A protein surface that mixes small nonpolar side chains with charged ones poses a problem of balance: a binder must cover the former without stripping the latter of water or hydrogen-bond partners. The site considered here, formed mostly by helices and loops of a Tox-REase-7 domain-containing protein from Skermanella stibiiresistens, was of this kind. All structures and binding outcomes below were computed, and none came from an assay.

Target sequence: MTVSLNKRFGDAFEAAALSAIRSVVKKTRSYSHALRRITYPDARTDTFLAEVKSGAEVTLTPQIAAQLSIAKEEGLLYYLVVNMQTQVAPEVLARISSHAPSGAEGVAKGMVVRFETSSGKFFRY

Starting antibody Fv: VH: EVQLVESGGGLIQPGGSLRLSCAASGLTVGDNLMSWVRQAPGKGLEWVSVIFWNGLTYYADSVKGRFTISRDNSKNTLYLQMNSLRAEDTAVYYCARGYLTLDSWGQGTLVTVSS VL: DIQMTQSPSSLSASVGDRVTITCQASQDIEDYLNWYQQKPGKAPKLLIYDADKLQTGVPSRFSGSGSGTDFTFTISSLQPEDIATYYCQQSYSANPTFGQGTRLEIK

Numbering is sequential along each chain and follows no antibody scheme. Binder residues carry the prefix VH or VL, and unprefixed residues belong to the target.

## Round 1: VH L56V

VH Leu56, in CDR-H2, rested against the target's Tyr125. Its mutation to valine was strongly disfavored by the calculation relative to the starting design. No reliable pose emerged, so the loss of reach offered only a tentative explanation.

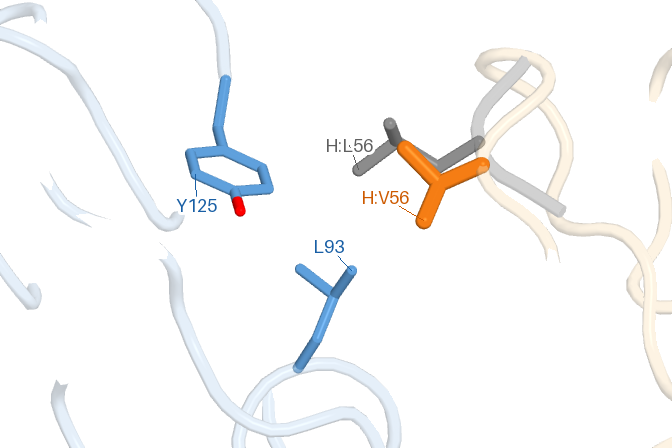
VH L56V beside Leu93 and Tyr125, with the old side chain gray, the new one orange and target residues blue. The close-ups each come from a single predicted structure, whose polar contacts are dashed; the text follows the consensus of the predictions, so the two can differ.

## Round 2: VL A94F

Phenylalanine replaced VL Ala94, a CDR-H3-adjacent loop residue of CDR-L3 that touched Glu91. The variant ranked far lower than the start and could not be placed with confidence. The ring may have been too large for the available space.

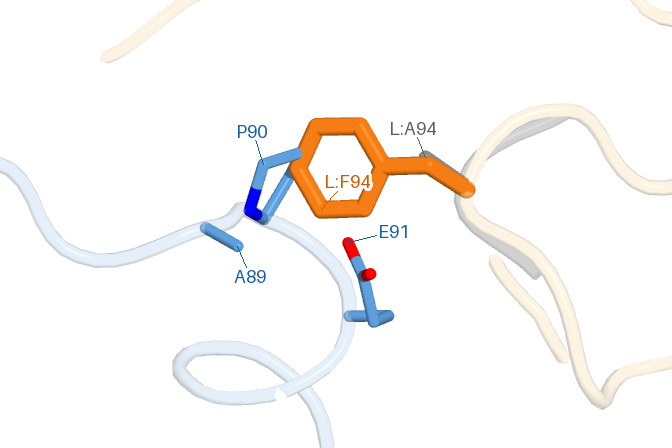
VL A94F laid onto the earlier pose, with Ala89, Pro90 and Glu91.

## Round 3: VH Y58M

VH Tyr58 of CDR-H2, which lay against Pro90, became methionine. This was predicted to be highly deleterious, and the binding geometry became uncertain. Aromatic faces pair well with proline rings, an arrangement that a flexible thioether probably could not reproduce.

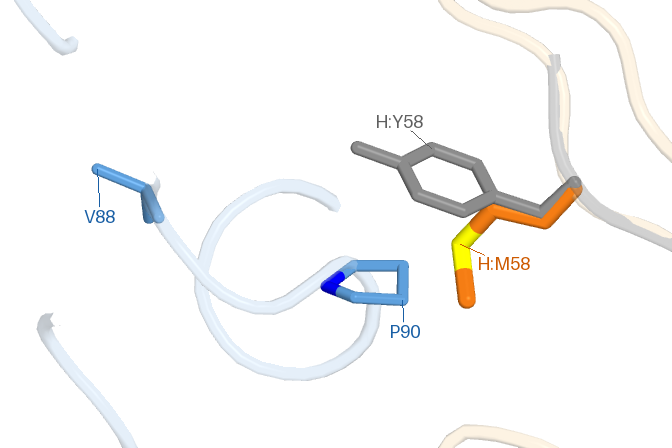
VH Y58M laid onto the earlier pose, with Val88 and Pro90.

## Round 4: VH F52K

Lysine was substituted for VH Phe52, the CDR-H2 residue covering Pro90, Leu93 and Ala94. The calculation heavily disfavored it and yielded no convincing complex. The likely cost was the removal of a broad ring from a nonpolar patch, perhaps compounded by the new charge.

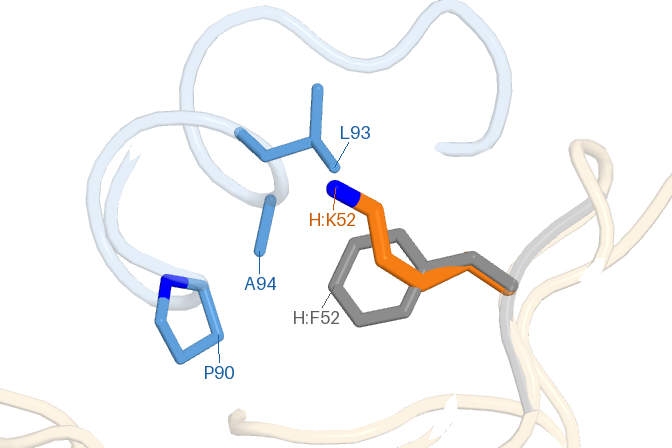
VH F52K laid onto the earlier pose, with Pro90, Leu93 and Ala94.

## Round 5: VH Y99T

In CDR-H3, VH Tyr99 contacted Pro90 and Ala94. With threonine in its place, the design ranked far lower. No dependable pose remained, possibly because the short side chain could not span both residues.

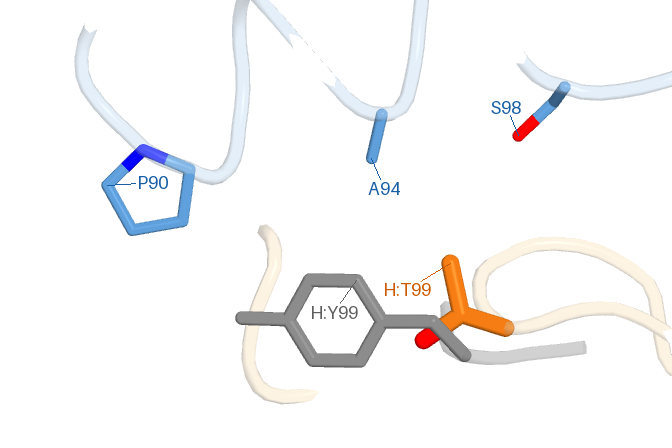
VH Y99T near Pro90, Ala94 and Ser98.

## Round 6: VH Y99R

The same tyrosine over Pro90 and Ala94 was next changed to arginine. The mutation was predicted to be severely deleterious, leaving the starting design as the running best. The pose was again unresolved, but the two substitutions together suggested a need for the aromatic ring that length alone did not meet.

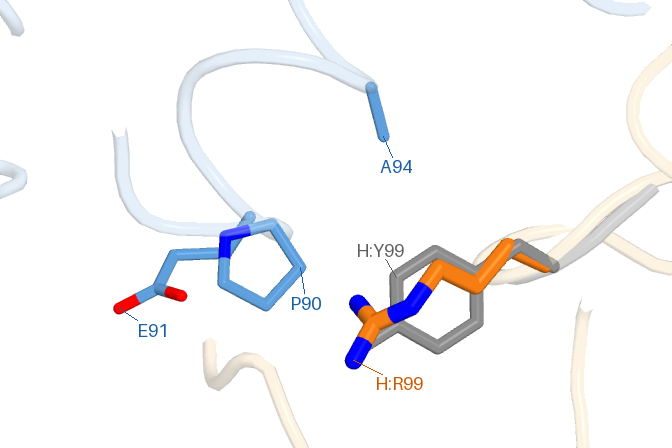
VH Y99R laid onto the earlier pose, with Pro90, Glu91 and Ala94.

## Round 7: VL E30L

VL Glu30, in CDR-L1, lay against Leu35 and was mutated to leucine. The variant ranked far higher and became the running best.

VL Leu30 kept the Leu35 contact, while VL Asp31 also reached Leu35 and VL Tyr32 settled against Leu60 and Ala65. Contacts lapsed between VH Trp53 and His99, VH Leu100 and Ala94, and VL Tyr49 and Ala104. Removing a carboxylate, which is costly to dehydrate, plausibly let the loop sit closer to this nonpolar patch.

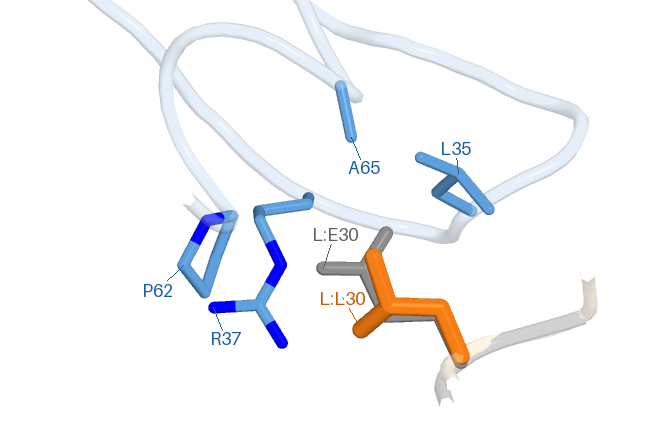
VL E30L with Leu35, Arg37, Pro62 and Ala65, the old binder laid onto the new pose.

## Round 8: VH L56M

VH Leu56, which now only grazed Leu93 and Tyr125, was changed to methionine. The mutation was predicted to be neutral and was not kept. Methionine made the same marginal contacts, and VH Leu100 regained Ala94. It may have preserved a reach that valine lacked, although valine was tried in a different background.

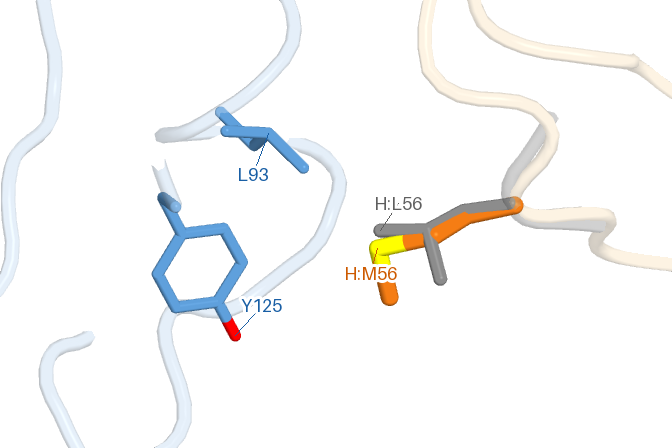
VH L56M beside Leu93 and Tyr125.

## Round 9: VL A94G

Glycine replaced VL Ala94, which in the running best touched Pro90. The ranking was essentially unchanged, and alanine stayed. Glycine gave up that contact but formed a backbone hydrogen bond to Glu91, perhaps an even trade. Together with round 2, this suggested that smallness mattered more than the methyl group itself.

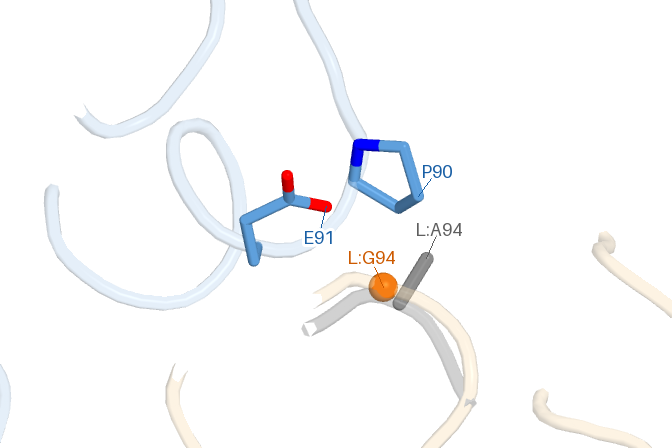
VL A94G next to Pro90 and Glu91.

## Round 10: VH F52T

VH Phe52, still covering Pro90, Leu93 and Ala94, was mutated to threonine. The calculation disfavored the change. Threonine held no consistent contact with the target, which implied that losing the ring was costly even when no charge was introduced.

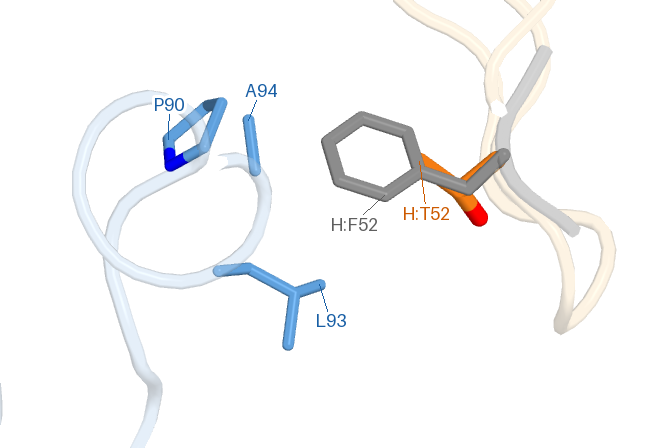
VH F52T with Pro90, Leu93 and Ala94.

## Round 11: VL D31I

Isoleucine took the place of VL Asp31, a CDR-L1 residue in contact with Leu35. This was predicted to be beneficial and was carried forward alongside VL E30L. The new side chain met both Ala34 and Leu35, and VH Leu100 recovered Ala94. As at the neighboring position, hydrocarbon appeared to suit this target loop better than an acid did.

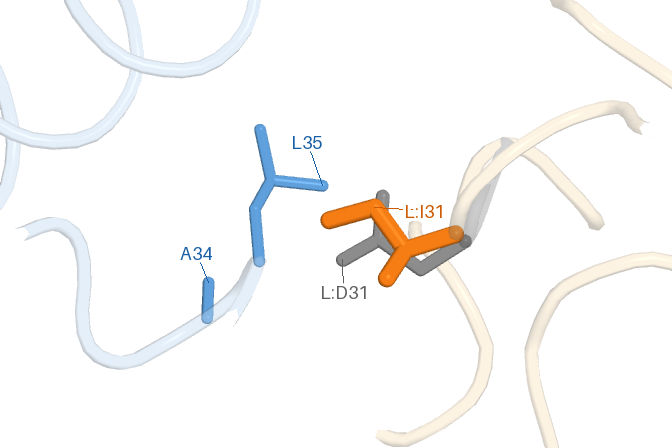
VL D31I beside Ala34 and Leu35.

## Round 12: VH W53P

VH Trp53 of CDR-H2, then lying against Ile96 and Ser97, became proline. The calculation favored this variant, making it the running best.

Proline itself only brushed His99, but the pose shifted. VH Leu33 gained Ala100, VH Phe52 gained His99 and VL Ala94 gained Pro90, while VH Leu100 lost Ala94. The benefit was therefore probably indirect, with a less bulky or stiffer loop allowing other residues to seat better.

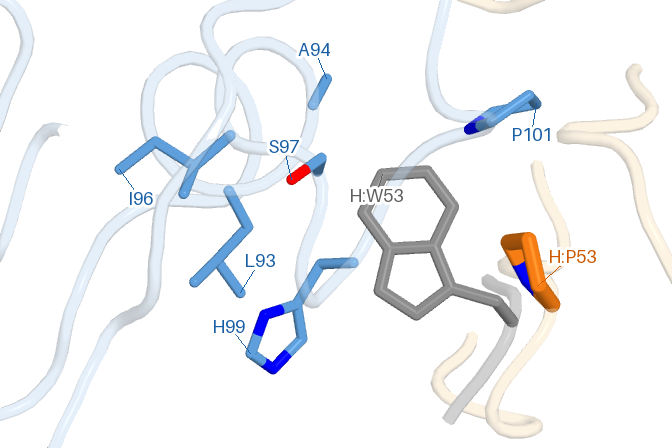
VH W53P with Leu93, Ala94, Ile96, Ser97, His99 and Pro101.

## Round 13: VH L100Y

VH Leu100, in CDR-H3, leaned on Glu91 and was exchanged for tyrosine. The design ranked lower than the running best. Tyrosine contacted Ala94 and Arg95 and hydrogen-bonded to the Ala94 backbone, but VH Phe52 lost His99 and VL Tyr49 lost a hydrogen bond to Glu105. Accommodating the larger ring may have cost more elsewhere than it gained locally.

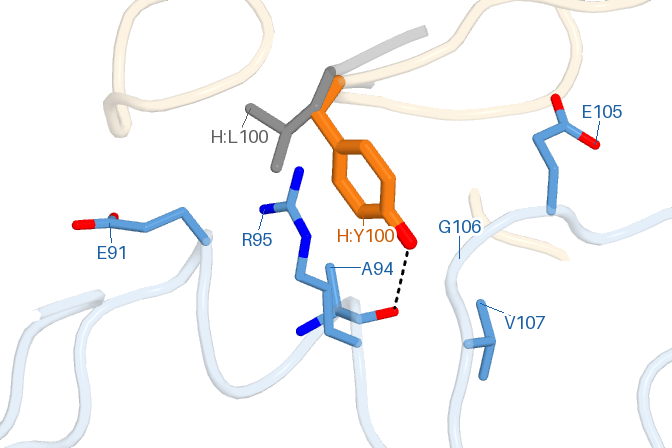
VH L100Y with Glu91, Ala94, Arg95 and Glu105.

## Round 14: VH L33N

Asparagine replaced VH Leu33, the CDR-H1 residue set against Ala94, Ala100 and Pro101. The mutation was predicted to be deleterious and was discarded.

Asparagine merely skimmed Ala94, VH Phe52 lost His99, and VL Leu30 lost Leu35. New contacts of VH Asp31 with His99, VH Leu56 with Tyr125 and VH Leu100 with Ala94 did not compensate. A polar amide was presumably a poor match for a surface of alanine and proline.

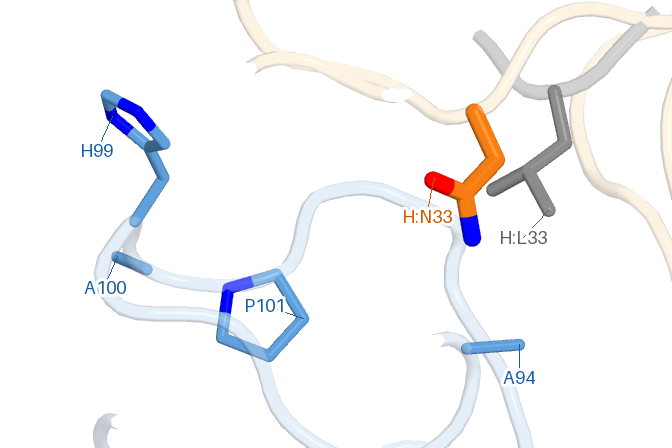
VH L33N with Ala94, His99, Ala100 and Pro101.

## Round 15: VH N54L

VH Asn54, a CDR-H2 residue in glancing contact with His99, was mutated to leucine. The calculation showed no clear preference, so asparagine was retained. Leucine only just reached Ser98 and His99, suggesting a position too peripheral for added hydrophobicity to matter.

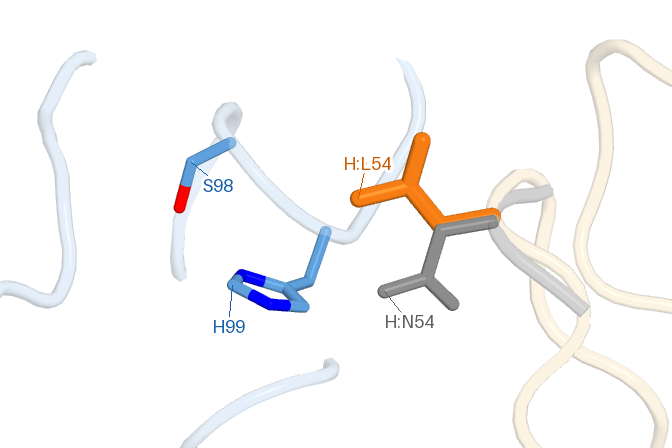
VH N54L near Ser98 and His99.

## The resulting design and the preferences of the site

The best design overall combined VL E30L, VL D31I and VH W53P. It ranked far higher than the start, and its interface was predicted with confidence.

Final sequence: VH: EVQLVESGGGLIQPGGSLRLSCAASGLTVGDNLMSWVRQAPGKGLEWVSVIFPNGLTYYADSVKGRFTISRDNSKNTLYLQMNSLRAEDTAVYYCARGYLTLDSWGQGTLVTVSS VL: DIQMTQSPSSLSASVGDRVTITCQASQDILIYLNWYQQKPGKAPKLLIYDADKLQTGVPSRFSGSGSGTDFTFTISSLQPEDIATYYCQQSYSANPTFGQGTRLEIK

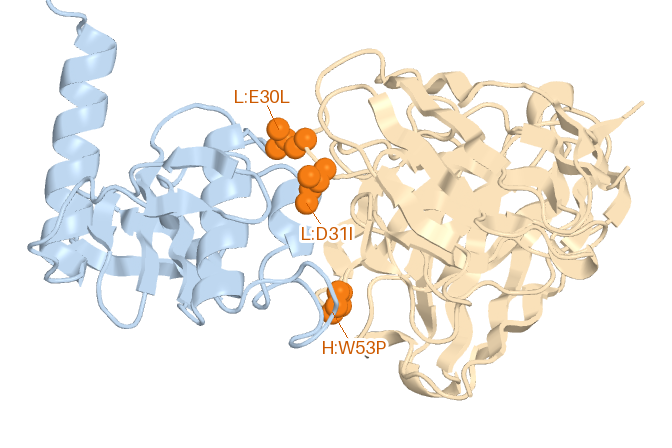
The whole final complex, with the target pale blue, the binder pale orange and side chains that differ from the start as orange spheres.

The predictions favored nonpolar coverage of two regions. On the helix bearing Pro90 and Ala94 and the loop after it, they preferred aromatic rings at VH 52, 58 and 99 and leucine at VH 33 and 100, with proline over tryptophan at VH 53. Around Leu35, they preferred aliphatic side chains at VL 30 and 31, next to VL Tyr32 on Leu60, Ala65 and Arg95.

Polar contacts completed the modelled interface, although no round probed them directly. VL Asp28 formed a salt bridge with Arg37, and hydrogen bonds linked VL Tyr49 to Glu105, the VL Ser91 backbone to Arg95, and VL Tyr92 to the Leu60 backbone.

The calculations argued against acids beside Leu35, loss of the aromatic rings around Pro90, a polar amide at VH 33, valine at VH 56, and large rings at VH 100 or at VL 94, where alanine or glycine sufficed.